The chemical problem at this site is how to bind the edges of β-strands. Their backbone amides and carbonyls call for hydrogen-bond partners, while the side chains around them range from nonpolar to charged. The target is a galectin from Paramormyrops kingsleyae, possibly a single domain of the protein, and the binder is a 63-residue minibinder. Every structure and every effect described here comes from a prediction, not a measurement.

Target sequence: GGLGPLVPVKGTLSVFVLRKRFTVDLCRGGDIAMHMKLHFDDDGGQSVVRNSMVSGEWGTVERELSCFPFARGDPFELKILCTDSEFKVTGNGDYLFEFKHRIQELDSINHLGIYNDATLTGVSMDTLP

Starting binder: MKKRYRYDKQKIYKQKDGTVVVANVYVDEDDPDDIRYELPRYDKKGNLIPPFLGPAEIKIVAQ

Predicted structure:
């Protein structure tokens, strides 16, 4: 005697958790100062794509990334630091990328939008010394 | 009324400096996992203000 056959179960988390993408837009009316999209591939591919939109036209895509510390289905944290020269973004405490300002009038950025497959559980906006 | 997104609820996030961020939450009518948040920020007097006033940090927590 022995144990009967065990049917292996393929990794199913991506099938049961529909978390495919997550978008953050920092906007000036119809313009987007920074568009940031986290994307999960079904094959395990992962990306963070950034761009801008000015007068209805997308700018140059940026894809350089230090790490991808997010896991499908897990809670996560993004921090966006706005300095005089760039947005500096960390995820789960890890540096991700810098995005140099394309819209220089920072006080004209008047809207934060968050979209797609994530549930927002917290947000804070802190002016730094 | 938007045909694709239905307004669902509002959440208030008080900030340390006394300003408030109001999250207006919309959900796609056919896909409950496709969510849209619009997050205006207001000063103590109720005036709309930008999310950035000089050097600043926005922290977003999600799942």
């Amino acid at each position: 005697g022995g144990l009967g056959p065990l049917v292996p179960v393929k990794g199913t988390l991506s099938v049961f958790v529909l978390r495919k993408r997550f978008t953050v837009d920092l906007c000036r009316g119809g313009d987007i100062a920074m568009h940031m999209k986290l994307h999960f591939d079904d094959d395990g591919g992962q990306s963070v794509v950034r761009n801008s939109m000015v007068s209805g036209e997308w700018g140059t895509v940026e894809r350089e990334l230090s790490c991808f510390p997010f896991a499908r289905g897990d809670p996560f944290e993004l921090k966006i630091l706005c300095t005089d020269s760039e947005f500096k973004v960390t995820g789960n405490g890890d540096y991700l990328f810098e995005f140099k300002h394309r819209i220089q009038e920072l006080d004209s950025i008047n809207h934060l939008g968050i979209y797609n497959d994530a549930t927002l559980t917290g947000v804070s906006m802190d002016t730094l010394p | 009324m938007k045909k694709r997104y239905r307004y669902d609820k509002q959440k208030i996030y008080k900030q340390k400096d006394g300003t408030v961020v109001v999250a207006n939450v919309y959900v796609d009518e056919d896909d409950p996992d496709d969510i849209r948040y619009e997050l205006p920020r207001y000063d103590k007097k109720g005036n709309l203000i930008p999310p950035f006033l000089g050097p600043a940090e926005i922290k977003i927590v999600a799942q």

The binder's third strand pairs with the target from L112 to N116. Its fourth strand pairs with two target segments, F76 to C82 and T119 to D126. Each step makes substitutions in the current lead, which at first is the starting binder.

Step 1 is I58->L, in the fourth strand. The isoleucine pairs its backbone with target I80 and rests against target M125. Computed binding is about the same, and the lead stays. Leucine keeps both contacts and adds side-chain contact with target I80 and L112, so extra contacts need not mean a predicted gain.

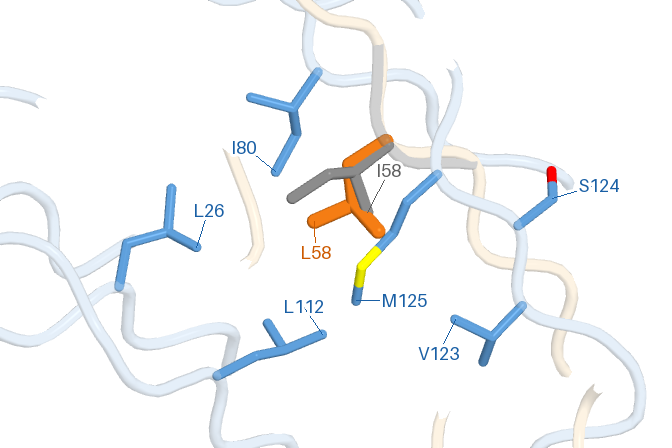
I58->L near target I80, L112 and M125, with the old side chain in gray, the new one in orange and target residues in blue. Here and below, any dashes link polar atoms that lie close in one sampled model; a bond that most other predictions lack is treated as absent in the text.

Step 2, F52->L, alters a loop residue lying in a nonpolar patch of target L26, C82, F87 and I109. The calculation favors it, and it becomes the current lead. Leucine touches all of these but L26. A flexible aliphatic chain may settle more easily here, although the contacts show no clear reason for the gain.

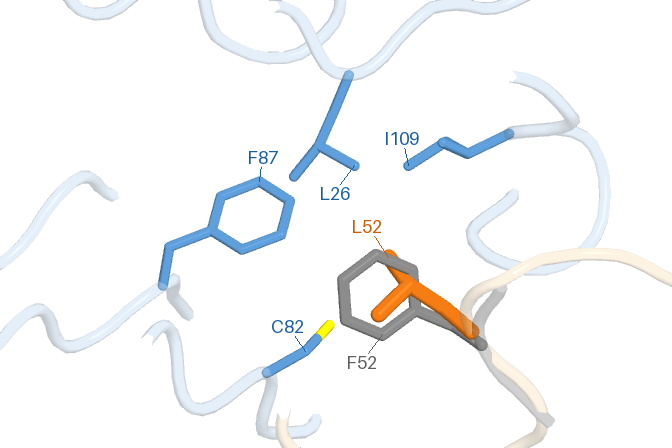
F52->L among target L26, C82, F87 and I109.

Step 3 combines Y37->V + R41->F in the third strand. Y37 pairs with target I114, covers I114, T119 and L120, and hydrogen-bonds to the L120 backbone. R41 lies along target M125 and bonds to its backbone. The predicted loss is large, and the pair is dropped. The binder shifts, with V37 keeping only its strand pairing and F41 turning to target N110 and H111. Neither new side chain can hydrogen-bond, which probably matters, but their effects cannot be separated.

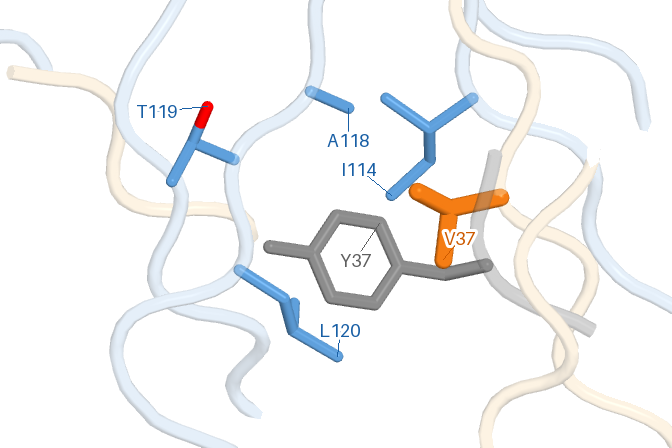
Y37->V beside target I114, T119 and L120.

Step 4 is L39->F. This third-strand leucine pairs with target L112 and nestles against L112 and I114. The variant is a poorer predicted binder and is set aside. The ring also reaches target V123 and M125, but binder Y37 loses side-chain contact with target I114, and binder R41 loses its hydrogen bond. The added bulk seems to disturb its neighbors.

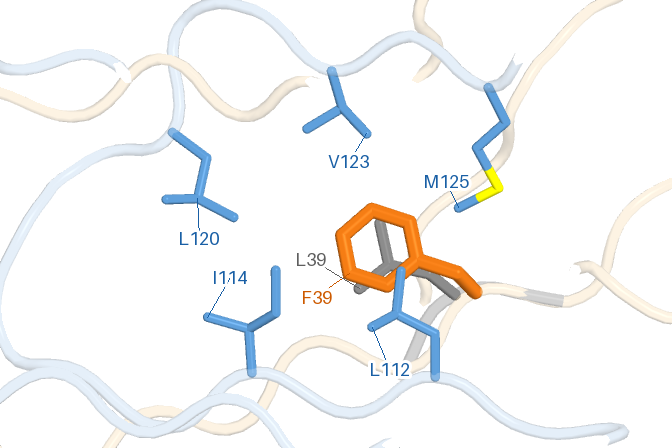
L39->F with target L112, I114, V123 and M125.

In step 5, L53->F changes a loop residue whose backbone hydrogen-bonds to target T127. Computed binding goes down, so leucine stays. Phenylalanine only grazes T127, apparently finding no surface to repay its size.

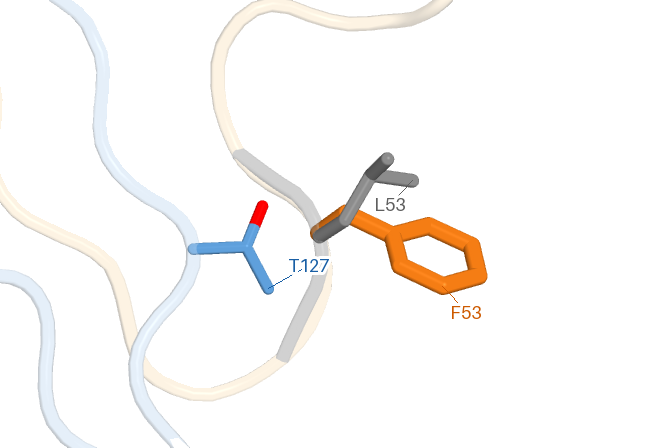
L53->F next to target T127.

Step 6 tries I35->L, where the third strand pairs with target N116. The calculation is indifferent, and the lead is unchanged. Leucine makes the same backbone bond, which suggests that the main chain does the work here.

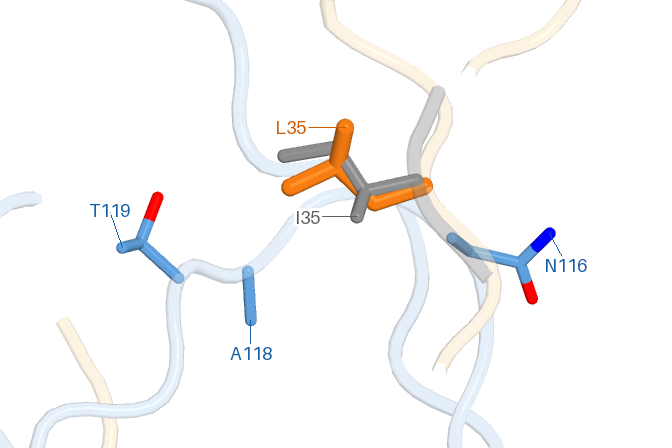
I35->L near target N116, A118 and T119.

Step 7 joins Y13->I + L52->T. Y13, in the first strand, lies over target G122 and V123, while L52 contacts target C82, F87 and I109. The pair is strongly disfavored and discarded. No reliable placement of the binder emerges, so there are no new contacts to read. Removing a ring while making a nonpolar contact polar may weaken two separate anchors.

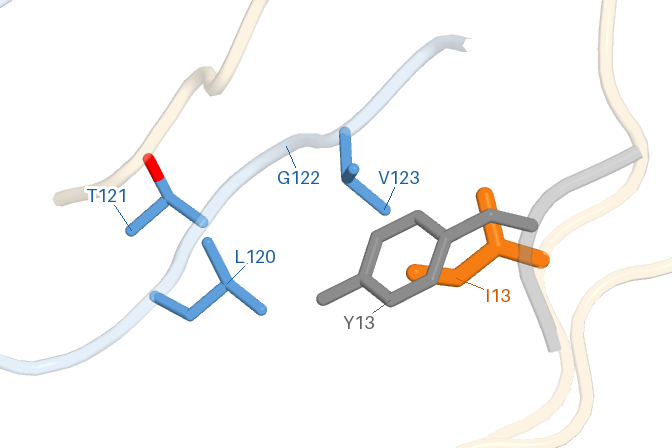
Y13->I, overlaid on the earlier design's pose, with target L120, G122 and V123.

Step 8 is P51->V + L53->R, both in the loop. P51 touches target N110 and M125, and L53 has its backbone bond to target T127. Computed binding goes up, and both substitutions enter the current lead. V51 keeps proline's contacts, adds target I109 and H111, and forms a backbone hydrogen bond with I109, while R53 merely brushes T127. Valine has the backbone NH that proline lacks, a plausible explanation, though neither substitution is tested alone.

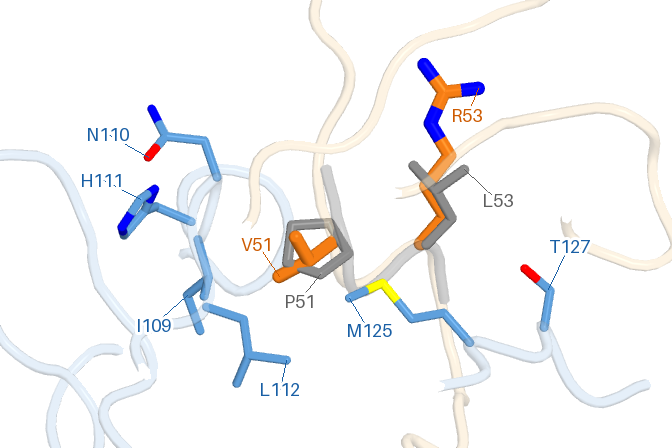
P51->V + L53->R with target I109, N110, H111, M125 and T127.

Step 9, D31->W + D33->M, replaces two loop aspartates. D31 has no lasting target contact, and D33 skims target F16, N116 and D117. There is no clear predicted change, and the pair is not adopted. M33 meets target V17, but W31 finds no steady partner. This loop appears too peripheral to profit from nonpolar bulk.

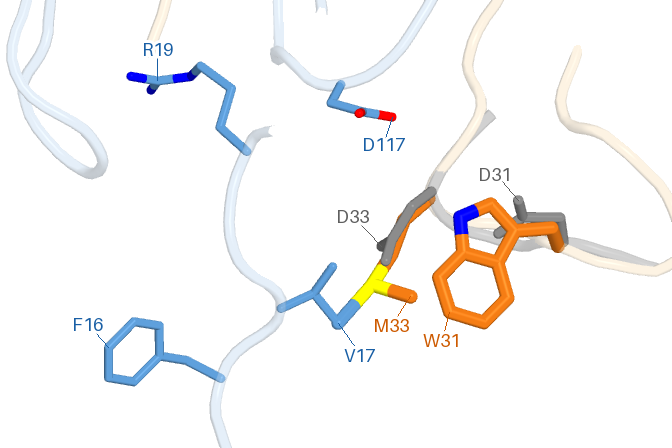
D31->W + D33->M near target F16, V17 and D117.

Step 10 makes the reversal L52->F, at the leucine touching target C82, F87 and I109. Computed binding holds level, and leucine remains. The ring regains target L26. Leucine's earlier advantage therefore seems to depend on context, since either residue serves once binder positions 51 and 53 have changed.

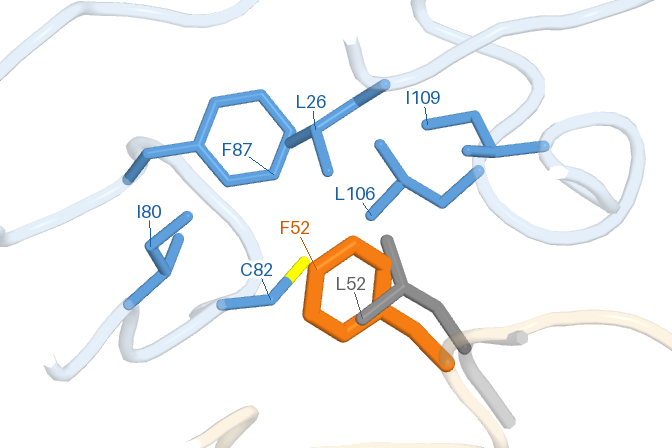
L52->F among target L26, C82, F87 and I109.

Step 11 is Y13->Q, at a tyrosine now spanning target L120, G122 and V123. It is expected to hurt and is not kept. Glutamine reaches only V123, and binder K11 loses a hydrogen bond to the target L120 backbone. A broad ring probably covers this surface better than a narrow polar chain.

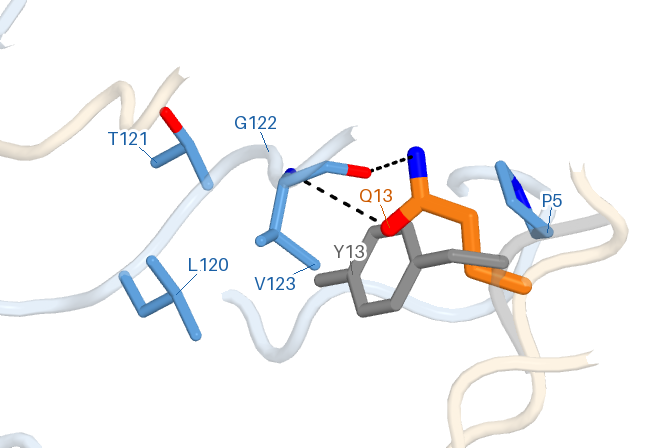
Y13->Q over target L120, G122 and V123.

Step 12, E57->R, reverses a charge in the fourth strand. E57 pairs its backbone with target D126, sits close to that residue's negative charge, and touches target L128. The result is a predicted loss, so glutamate stays. Arginine does form a salt bridge with D126 and keeps the L128 contact. However, target K79 is also nearby, and its positive charge may offset the benefit.

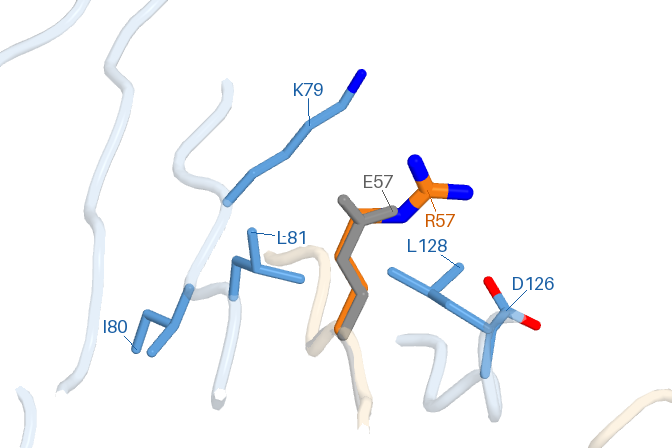
E57->R with target K79, D126 and L128.

Step 13 puts E57->K at the same glutamate beside target D126 and L128. The calculation disfavors it, and the lead stands. Lysine retains the backbone pairing, loses L128 and comes close to target K79. Repulsion from K79 would fit both positive substitutions.

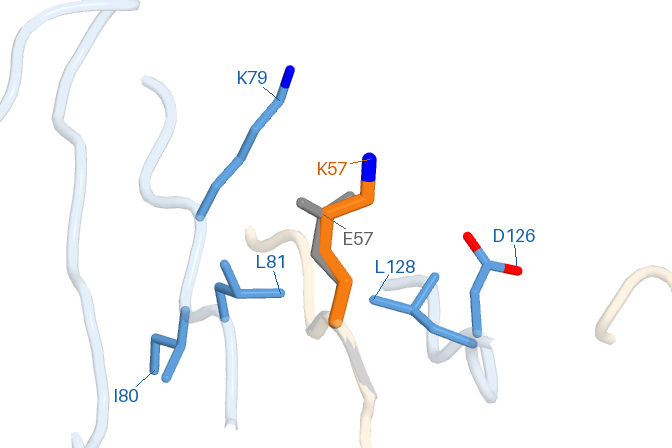
E57->K with target K79, D126 and L128.

Step 14 is P40->E, at a third-strand proline in only glancing contact with target N110 and H111. The variant is a better predicted binder and becomes the current lead. Glutamate lies against H111 and hydrogen-bonds to it, and binder D34 gains a salt bridge with target R21. The new polar contacts may be responsible, as may the removal of a proline, which fits poorly in strands.

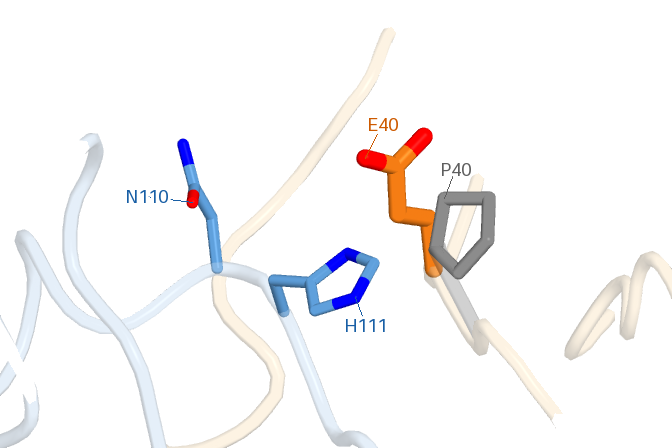
P40->E beside target N110 and H111.

Step 15 pairs E38->L + I60->V. In the third strand, E38 touches and hydrogen-bonds to target H111 and Y115. In the fourth, I60 pairs with target L78 and contacts V24 and I114. Computed binding falls, and neither is retained. L38 keeps only a contact with Y115, the shorter V60 loses V24, and binder E40 lets go of target H111. Lost hydrogen bonds or looser packing could each account for this.

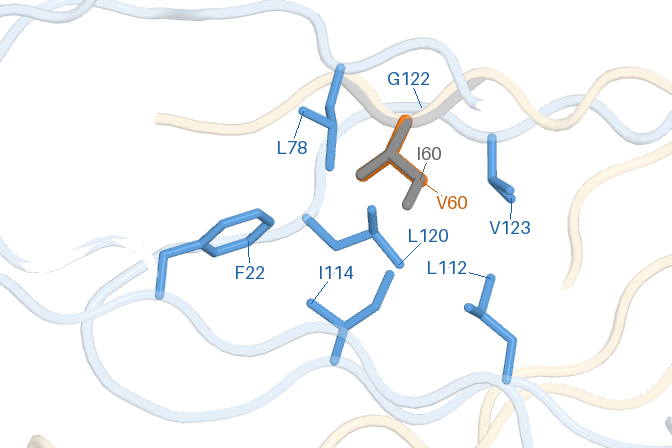
I60->V near target L78, L112 and I114.

Step 16 is E57->A. In the current lead, this glutamate forms a salt bridge with target K79 as well as contacting D126 and L128. The prediction hardly moves, and the lead is kept. Alanine preserves the backbone pairing and the L128 contact. The acid thus looks dispensable, perhaps because attraction to K79 and repulsion from D126 roughly cancel.

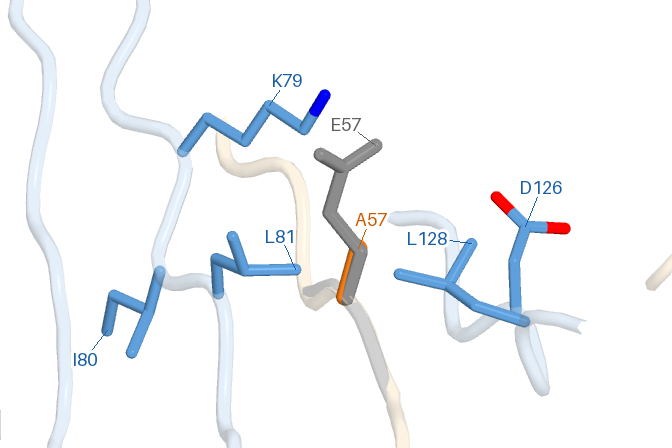
E57->A with target K79, D126 and L128.

Step 17 applies Y13->S + V21->A. Y13 covers target L120 and V123, and V21, in the second strand, touches target M125. The pair is expected to hurt and is left behind. A21 still meets M125, but serine scarcely reaches V123. Lost coverage at position 13 would agree with the glutamine result, although the alanine may contribute.

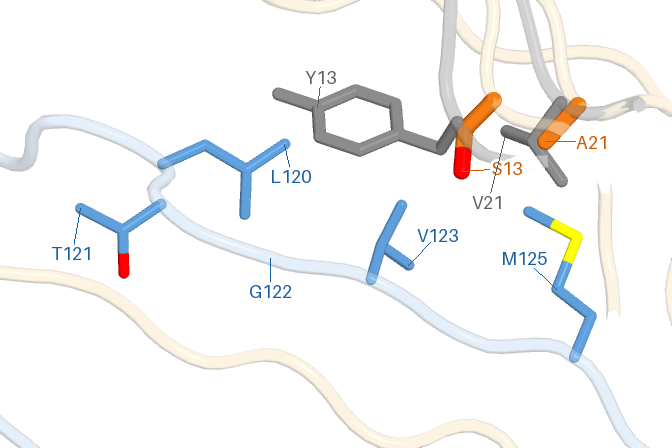
Y13->S + V21->A with target L120, V123 and M125.

Step 18, D34->W, replaces a third-strand aspartate that forms a salt bridge with target R21 and a hydrogen bond with N116, close to the like-charged D117. Computed binding goes down, so aspartate stays. Tryptophan spreads across target R21, Y115, N116 and D117 but makes neither polar bond. On this polar patch, added surface seems a poor substitute for them.

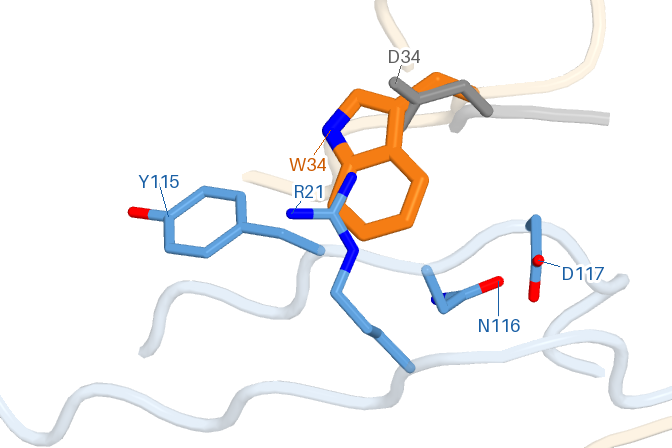
D34->W among target R21, Y115, N116 and D117.

Step 19 combines E40->N + A56->L. E40 touches and hydrogen-bonds to target H111, and A56 pairs its backbone with target C82. The calculation finds neither gain nor loss, and the lead stays. Asparagine keeps the bond to H111, while leucine keeps the pairing and adds target M125. Position 40 may need a hydrogen-bonding group more than a charge, though the two substitutions could mask each other.

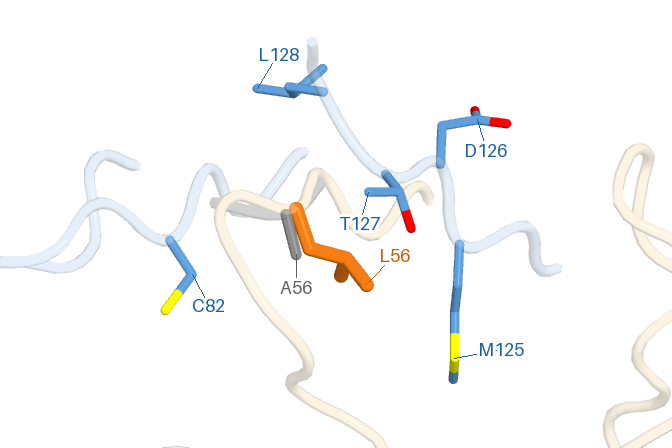
A56->L near target C82, M125 and L128.

The best design overall is the lead from step 14, carrying P40->E + P51->V + F52->L + L53->R. It is a far better predicted binder than the start, and its interface is modelled with confidence.

Final binder: MKKRYRYDKQKIYKQKDGTVVVANVYVDEDDPDDIRYELERYDKKGNLIPVLRGPAEIKIVAQ

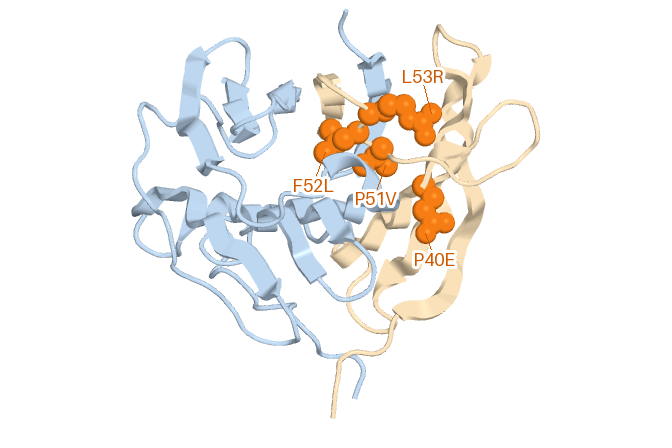
The final complex, with the target in pale blue, the binder in pale orange and side chains that differ from the start as orange spheres.

For this target, the predictions favor backbone pairing through the binder's third and fourth strands, with designs improving where the prolines at 40 and 51 are replaced. The preferred nonpolar contacts are a tyrosine at 13 over target L120 and V123, a leucine at 39 against target L112 and I114, and leucine or phenylalanine at 52 by target C82, F87 and I109. Among polar contacts, they favor aspartate at 34 for target R21 and N116, and a hydrogen-bonding side chain at 40 for target H111. Binder Y37, E38, R41 and I60 also look worth keeping, though they are only tested in pairs. Positions 35 and 58 tolerate leucine, and 57 tolerates alanine. The calculation argues against positive charge at 57, smaller polar residues at 13, and bulky rings at 34, 39 or 53.